Redesigning a nanobody against an archaeal toxin-antitoxin repressor

The target was the cytotoxic translational repressor of a toxin-antitoxin stability system from unclassified Candidatus Nanohaloarchaea.

Target sequence: MNYSFKETAKNSLEELDVDEVKEILRLIEEMIEEGFSHPKVKMIKERNGDWVYRLKVDRENTNHRVFLDYVEGDIKILDIMHRDVAYEGKYGNG

Starting nanobody, numbered sequentially along the chain: QVQLVESGGGLVQPGRSLRLSCAASGYASIFQWMAWYRQAPGKQRELVASISRDGVRTYADSVKGRFTISRDNGKNTVYLQMNSLKPEDTAVYYCNVFLTDYWGQGTQVTVSS

Predicted structure:
């Protein structure tokens, strides 16, 4: 199973410290191995009514939300946001 | 069997530059993430930089603005350009297939006047 980053997610990663990125990638790899039943993965509804997967990354120094789609066997990482701002916009349907 | 071979280390004065290379062999596919780590004497190995197959680059705060990671997927090779070197950059630098046990043997970088 391959994954790729939408430009917004790529830009977010490039602003993070490499240790934060390491923890985020560790959880992405766990999700890939365990599937979407992984306990940190949930489907959430966007403000526009569309559904998206959200992977929760919570470690001592890394607290982020990864938003992604799964299409035809491939994962597309849409956004990576700090938990404090992750639900203020398009993903904030409560 | 995956083999990683680092090169480009050496002894340089503070403020100078070095470019490390890591050639990967023994695997048919291009790895998704590659990383450089370093280990100074008496310290734990630390992650310095990583790069994805599609060019996402991340860095430790201590090297941001001075080091640049890059890759040539056609040659299955990863580079670390190290500018403005400081004595605290002295370490053995290791290439790694990120999040795996595939490691190179390391290359020594010594920054000293």
């Amino acid at each position: 199973m391959n994954y790729s980053f939408k430009e917004t997610a790529k830009n977010s990663l490039e602003e993070l410290d490499v240790d934060e990125v390491k923890e985020i990638l560790r959880l992405i790899e766990e999700m890939i191995e365990e599937g979407f039943s992984h306990p940190k993965v949930k489907m959430i509804k966007e403000r526009n009514g569309d559904w998206v997967y959200r992977l929760k990354v919570d470690r001592e120094n890394t607290n982020h939300r990864v938003f992604l789609d799964y299409v035809e066997g491939d994962i597309k990482i849409l956004d990576i946001m700090h938990r404090d701002v992750a639900y203020e916009g398009k993903y904030g349907n409560g | 069997q995956v083999q990683l071979v680092e090169s480009g280390g050496g002894l340089v004065q503070p403020g100078r530059s070095l470019r490390l290379s890591c050639a990967a062999s023994g695997y048919a596919s291009i790895f998704q993430w590659m990383a450089w780590y370093r280990q100074a004497p008496g310290k734990q190995r630390e992650l310095v930089a990583s790069i994805s197959r599609d060019g996402v680059r991340t860095y430790a705060d201590s090297v941001k603005g001075r080091f640049t990671i890059s890759r040539d997927n056609g040659k299955n090779t990863v580079y670390l350009q190290m500018n403005s070197l400081k004595p605290e950059d002295t370490a053995v630098y290791y290439c790694n297939v990120f999040l795996t046990d595939y490691w190179g043997q390391g290359t020594q970088v010594t920054v000293s006047s």

Every structure and outcome described here was predicted by computation, and none was measured.

1. The first candidate carried V56I, in the binder's CDR2. The starting design had no reliable pose, so Val56 had no contacts we could assign. With V56I, the predicted hold of the binder on the target tightened greatly. Ile56 lay against the target's strand residue Phe5 and its helix residues Lys10, Leu13 and Glu14. The extra carbon probably helped fill a hydrophobic patch bordered by the stalks of the two charged side chains. This became the reference, the best design so far and the base for further changes.

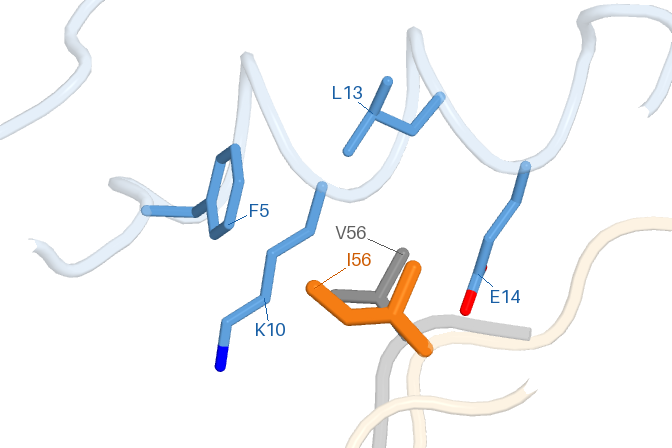
V56I beside target Phe5, Lys10, Leu13 and Glu14, with the old side chain gray, the new one orange and the target's residues blue. Each close-up shows one of several predicted models, with close polar atoms joined by dashes; some don't hold up in repeat predictions, and the text doesn't count them.

2. Next came D54Y/G55F/R57F, all in CDR2. The binder's Asp54 formed a salt bridge with target Lys10, while its Gly55 and Arg57 grazed target Glu14. With these changes, affinity was expected to fall sharply, and the reference stayed. No dependable pose emerged. Three aromatic rings may have crowded the loop while removing charges that complemented the helix, though their effects could not be separated.

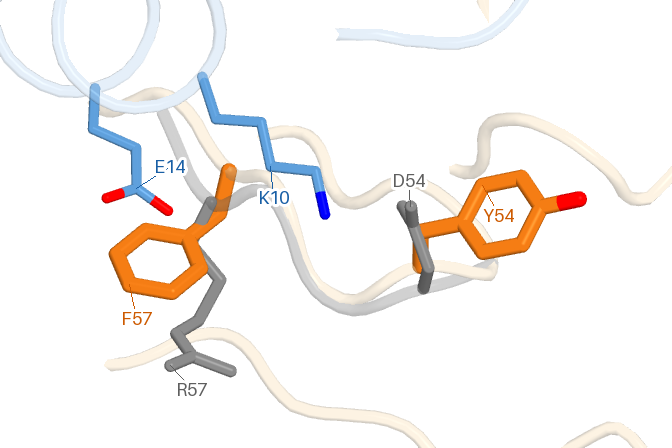
D54Y and R57F laid onto the reference pose, with target Lys10 and Glu14.

3. In W33F/Y59R/F98P, each CDR took one change. The binder's Trp33 rested on target Phe5, Leu13 and Leu25, its Tyr59 made a backbone-to-backbone hydrogen bond with target Val18, and its Phe98 met target Lys22 and Leu25. For this candidate, predicted binding was far lower, and we kept the reference. The binder could not be placed with confidence. The smaller ring at 33 may have covered less hydrophobic surface, and proline may have distorted CDR3.

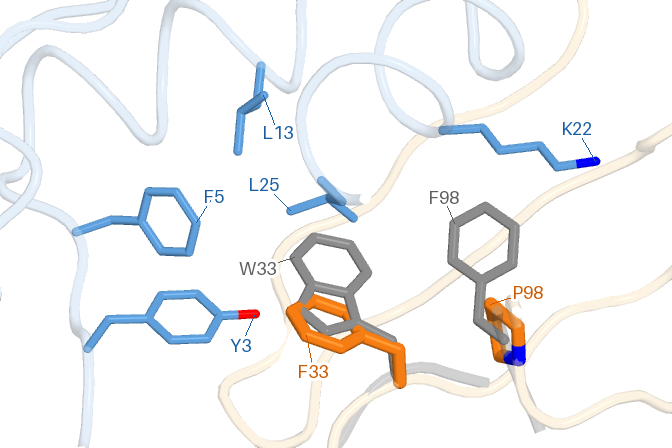
W33F and F98P laid onto the reference pose, with target Tyr3, Phe5, Leu13, Lys22 and Leu25.

4. The pair I56L/F98E replaced the binder's Ile56, seated on target Phe5, Lys10, Leu13 and Glu14, and its Phe98, next to target Lys22 and Leu25. With both changes, the modelled hold loosened greatly, so neither was kept. The pose became uncertain. Leucine branches farther from the backbone than isoleucine and may have fitted differently, while glutamate put a charge near the target's hydrophobic Leu25.

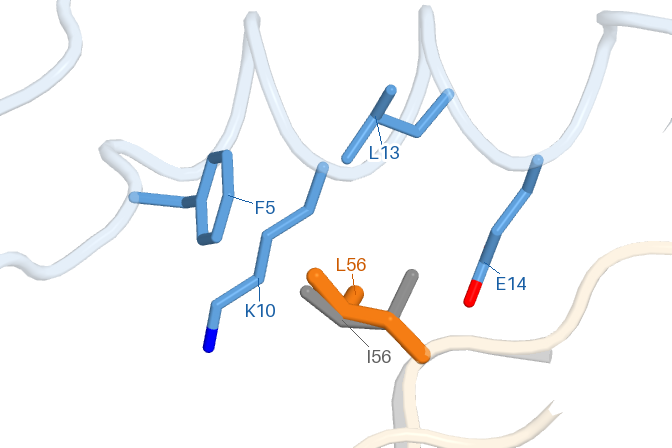
I56L laid onto the reference pose, with target Phe5, Lys10, Leu13 and Glu14.

5. With F98W/L99M we moved to CDR3 alone, where Phe98 touched target Lys22 and Leu25, and Leu99 touched target Leu25 and Glu29. Affinity was predicted to drop steeply, and the reference stood. The binder's Trp98 now reached target Val18, Val21, Lys22 and Leu25, and its Met99 met target Lys22, Leu25 and Arg26. This wider contact did not explain the loss, although the bulky indole may have fitted the helix awkwardly.

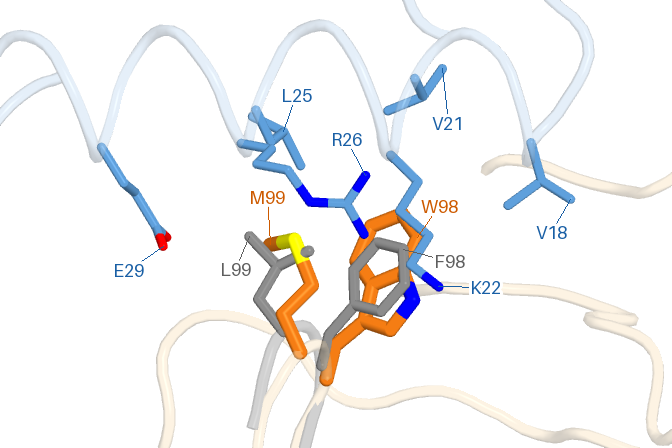
F98W and L99M with target Val18, Val21, Lys22, Leu25, Arg26 and Glu29.

6. The candidate R57Y/F98Y put tyrosine in place of the binder's Arg57, which brushed target Glu14, and its Phe98, which leaned on target Lys22 and Leu25. For this pair, computed binding was much lower, and both were discarded. There was no trustworthy pose. A hydroxyl at 98 may have been hard to accommodate, or the positive charge near target Glu14 may have been missed.

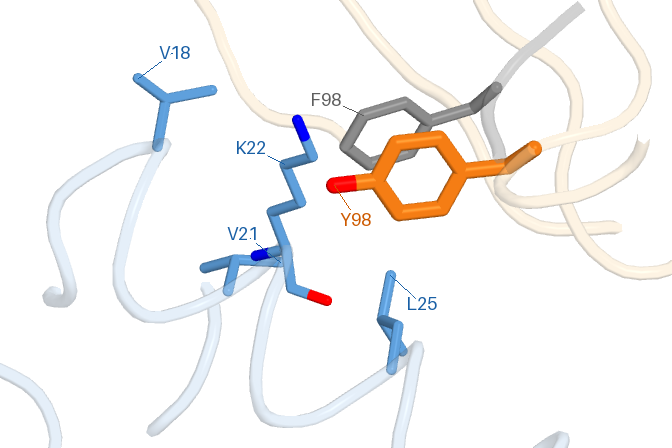
F98Y with target Val18, Val21, Lys22 and Leu25.

7. Back in CDR2, D54Y/I56Q changed Asp54, the salt-bridge partner of target Lys10, and Ile56, which covered target Phe5, Lys10, Leu13 and Glu14. With these changes, the predicted hold slackened greatly, leaving the reference in place. No clear pose was found. A polar amide was probably a poor match for the target's phenylalanine and leucine, though losing the acidic group at 54 could also have contributed.

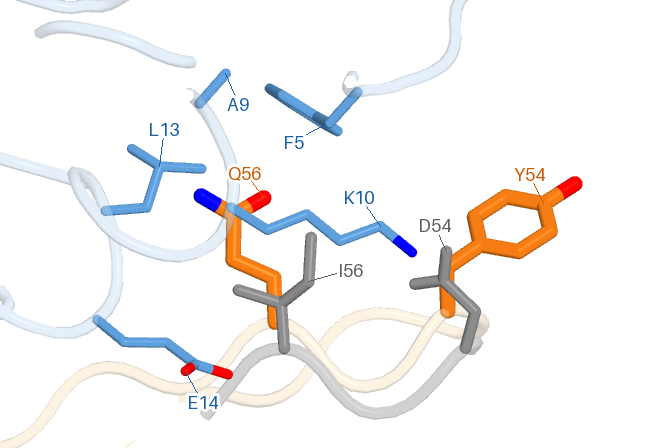
D54Y and I56Q laid onto the reference pose, with target Phe5, Ala9, Lys10, Leu13 and Glu14.

8. We then came to I56V/R57T. The binder's Ile56 occupied the patch around target Phe5 and Leu13, and its Arg57 just reached target Glu14. In this case, affinity was expected to decrease greatly, and the reference was retained. The pose was unreliable, as it had been with valine in the starting design. Shortening residue 56 was therefore the likelier cause, with the part played by threonine unknown.

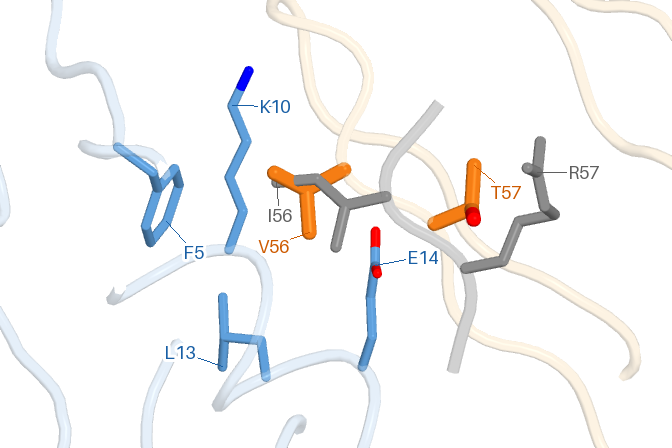
I56V and R57T with target Phe5, Lys10, Leu13 and Glu14.

9. The changes I56L/R57L/Y59V replaced the binder's Ile56 on the Phe5 and Leu13 patch of the target, its Arg57 at the edge of target Glu14, and its Tyr59, whose backbone bonded to that of target Val18. For this trio, modelled binding was far lower, and none was carried forward. No convincing pose remained. Leucine at 56 had again accompanied a large loss, which suggested that shape mattered, but it had not been tested alone.

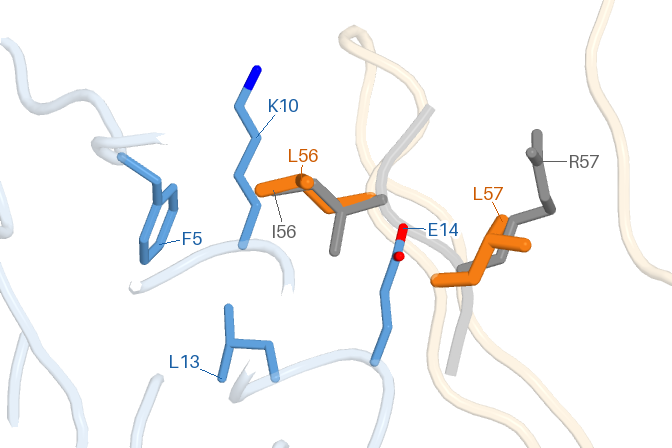
I56L and R57L laid onto the reference pose, with target Phe5, Lys10, Leu13 and Glu14.

10. The candidate S50L/F98L changed Ser50 in CDR2, which scarcely reached target Val18, and Phe98 in CDR3, which lay on target Lys22 and Leu25. With the two leucines, the predicted hold tightened, and this became the reference. The binder's Leu50 packed against target Val18 and Val21, its Leu98 kept only target Lys22, and its Thr58 gained a hydrogen bond to the backbone of target Leu13. Covering the valines while trimming bulk at 98 may have let the binder settle better, but neither change could take the credit alone.

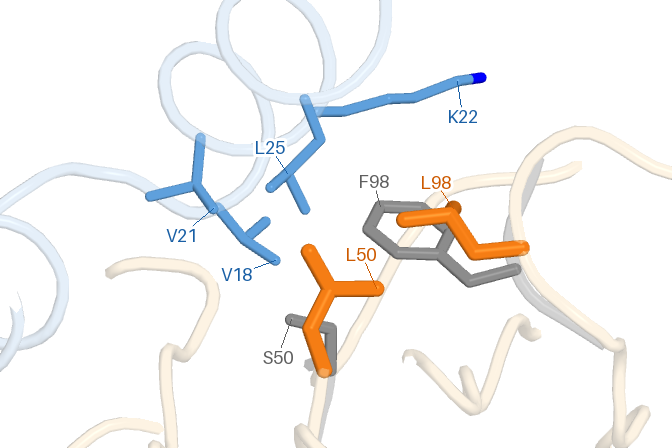
S50L and F98L with target Val18, Val21, Lys22 and Leu25.

11. Next was L50S/L99I. The binder's Leu50 covered target Val18 and Val21, and its Leu99 now lay along target Lys22, Leu25 and Arg26. With this pair, affinity was expected to decrease, so the reference stayed. The binder's Ser50 only skimmed target Val18, and its Ile99 lost target Lys22. Its Trp33 picked up target Val21, but the hydrogen bond from its Thr58 disappeared. Thinner packing at either changed position could have accounted for the decline.

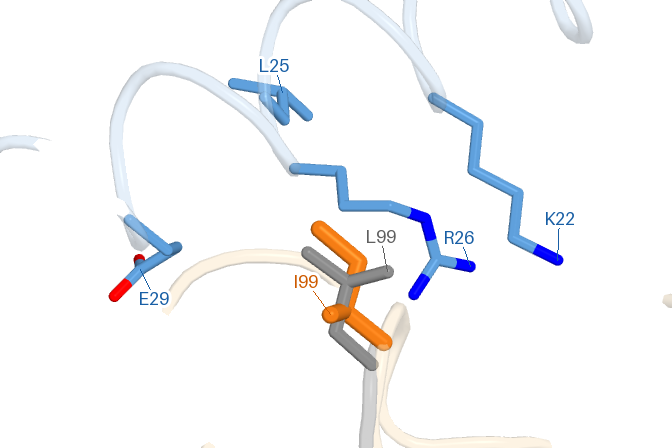
L99I with target Lys22, Leu25, Arg26 and Glu29.

12. The single change D54E lengthened the binder's Asp54, which in this reference made only glancing contact with target Lys10. For D54E, predicted binding was about steady, and the change was not adopted. Glu54 found no lasting partner on the target. The position seemed to sit at the rim of the interface, where either acid would serve.

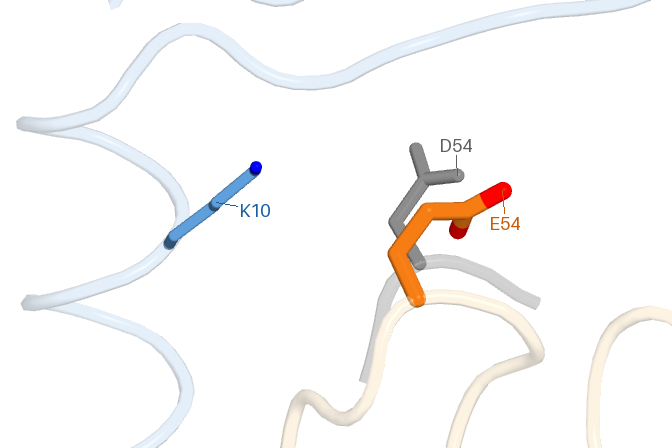
D54E with target Lys10.

13. In Q32N/I56F, the CDR1 residue Gln32 had packed on target Tyr3 and hydrogen-bonded to its backbone, and Ile56 had touched target Phe5, Lys10, Leu13 and Glu14. With these changes, the computed hold loosened greatly, and we kept the reference. The binder's Asn32 still made a hydrogen bond to target Tyr3, but its Phe56 lost target Phe5. Its Trp33 and Thr58 also both lost their contacts with target Leu13, suggesting that the ring had displaced its neighbours.

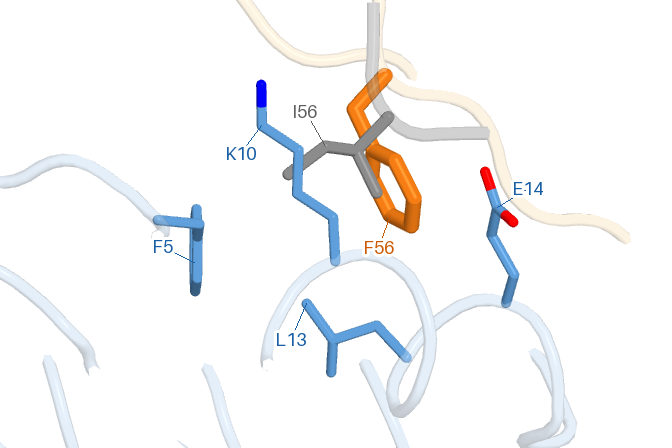
I56F with target Phe5, Lys10, Leu13 and Glu14.

14. Then I56F came on its own, replacing the same isoleucine on target Phe5, Lys10, Leu13 and Glu14. Affinity was predicted to fall steeply, and the reference held. Again the binder's Phe56 missed target Phe5, while its Trp33 packing and Thr58 hydrogen bond at target Leu13 vanished. This change was thus enough to produce a large loss, probably because a broad, flat ring could not sit where isoleucine had.

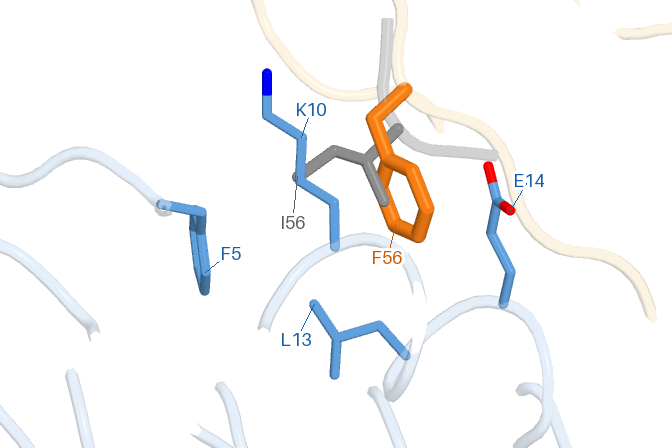
I56F as a single change, with target Phe5, Lys10, Leu13 and Glu14.

15. We also saw L99I alone, where the binder's Leu99 had spanned target Lys22, Leu25 and Arg26. For L99I, modelled binding was lower, and leucine stayed. Ile99 kept target Leu25 and Arg26 but no longer met Lys22. Branching close to the backbone probably shortened its reach along the helix, and this could have explained the decline in candidate 11.

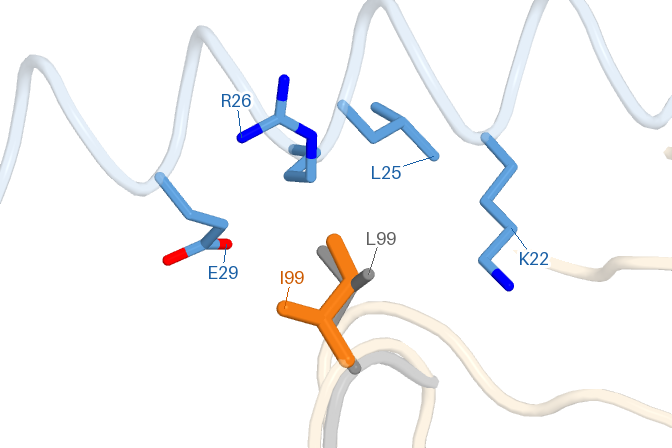
L99I as a single change, with target Lys22, Leu25, Arg26 and Glu29.

16. The candidate Q32N/D54E/T58V altered three binder residues. Gln32 packed on target Tyr3 and bonded to its backbone, Asp54 grazed target Lys10, and Thr58 bonded to the backbone of target Leu13 while resting on target Val18 and Val21. With these changes, the predicted hold tightened, and all three entered the reference. The binder's Asn32 only brushed target Tyr3, and its Glu54 lightly touched target Ser4, Phe5 and Lys10. Its Val58 gave up the hydrogen bond but stayed on both target valines. A methyl in place of a hydroxyl plausibly suited that nonpolar surface, and D54E alone had been neutral, but T58V was never isolated.

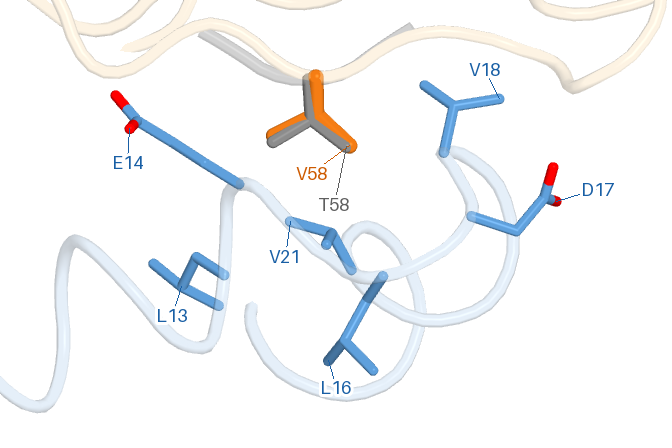
T58V with target Leu13, Glu14, Leu16, Asp17, Val18 and Val21.

17. On this background, L50S shortened the binder's Leu50, which lay on target Val18 and Val21. Affinity was expected to stay roughly put, and the reference kept its leucine. The binder's Ser50 made only faint contact with target Val18, while its framework residue Asp61 came against Asp17 in a target loop. Leucine appeared dispensable here, perhaps because the binder's Val58 covered the same two valines.

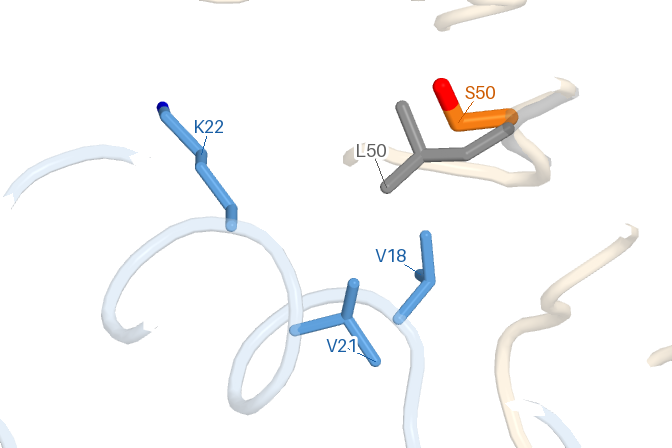
L50S with target Val18, Val21 and Lys22.

18. The change N32M replaced the binder's Asn32, which hardly touched target Tyr3. For N32M, computed binding was essentially steady, and asparagine was retained. Met32 packed against target Tyr3 and Phe5, yet the added contact brought no clear gain. The cost of ordering a flexible side chain may have offset it.

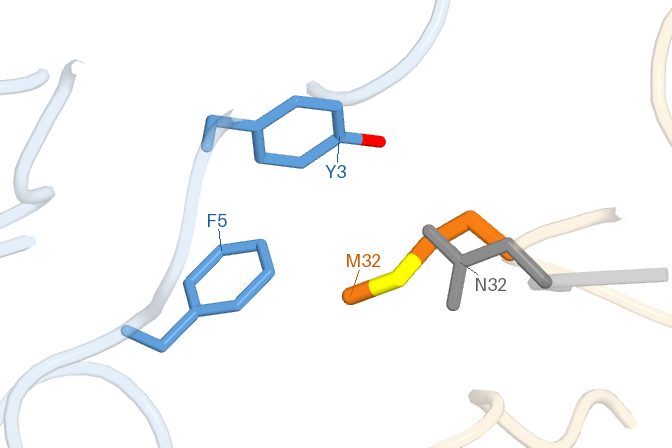
N32M with target Tyr3 and Phe5.

19. In W33F/I56V/V58I, the binder's Trp33 had hydrogen-bonded to target Tyr3 and packed on target Phe5, Leu13 and Leu25. Its Ile56 had met target Phe5, Lys10, Leu13 and Glu14, and its Val58 had covered target Val18 and Val21. With these changes, the predicted hold loosened greatly, and the reference stood. The binder's Phe33 lost target Tyr3 and Leu13, and its Val56 lost target Phe5. Its Ile58 kept both target valines, but its Leu50 slipped off Val18. Shrinking two central side chains probably left the hydrophobic core underfilled.

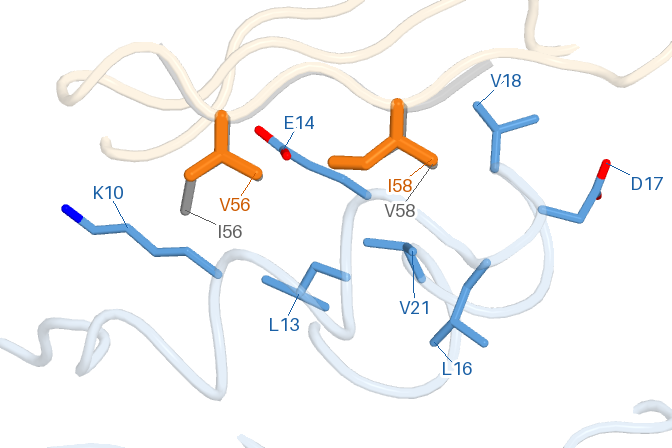
I56V and V58I with target Lys10, Leu13, Glu14, Leu16, Asp17, Val18 and Val21.

The best design overall was candidate 16, carrying Q32N/S50L/D54E/I56 in place of the original valine, together with T58V/F98L. It had a confidently modelled interface and was predicted to bind far better than the starting nanobody.

Final sequence: QVQLVESGGGLVQPGRSLRLSCAASGYASIFNWMAWYRQAPGKQRELVALISREGIRVYADSVKGRFTISRDNGKNTVYLQMNSLKPEDTAVYYCNVLLTDYWGQGTQVTVSS

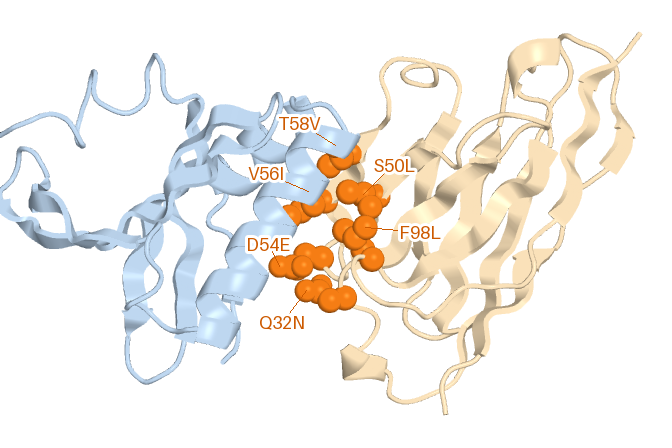
The final complex, with the target pale blue, the binder pale orange and the side chains that differ from the start as orange spheres.

What did this target want from a binder? The predictions favored closely fitted hydrophobic side chains over its Phe5, Leu13, Val18, Val21 and Leu25. The clearest preference was for isoleucine at binder position 56. Valine and phenylalanine each fared much worse, as did every combination containing leucine or glutamine there. Beside it, the binder's Trp33 bridged target Phe5, Leu13 and Leu25 and hydrogen-bonded to target Tyr3, although its replacement was only tested alongside other changes.

Along the target's Val18 to Arg26 stretch, the predictions favored aliphatic residues of modest size: the binder's Val58 on the two valines, its Leu98 on Lys22, and its Leu99 across Lys22, Leu25 and Arg26. The framework helped too, with Leu47 against target Val18 and Lys22, and Tyr37 hydrogen-bonded to target Lys22. The binder's Asp61 remained near the like charge of target Asp17, a possible liability that went untested.

There was more freedom elsewhere in the binder, with asparagine or methionine at 32, either acid at 54, and leucine or serine at 50 once Val58 was present. The predictions argued against isoleucine at 99 and, from combined changes only, against larger aromatics, proline or glutamate at 98 and new aromatic rings at 54, 55 and 57. Throughout, they favored side chains that fitted over side chains that merely touched more of the target.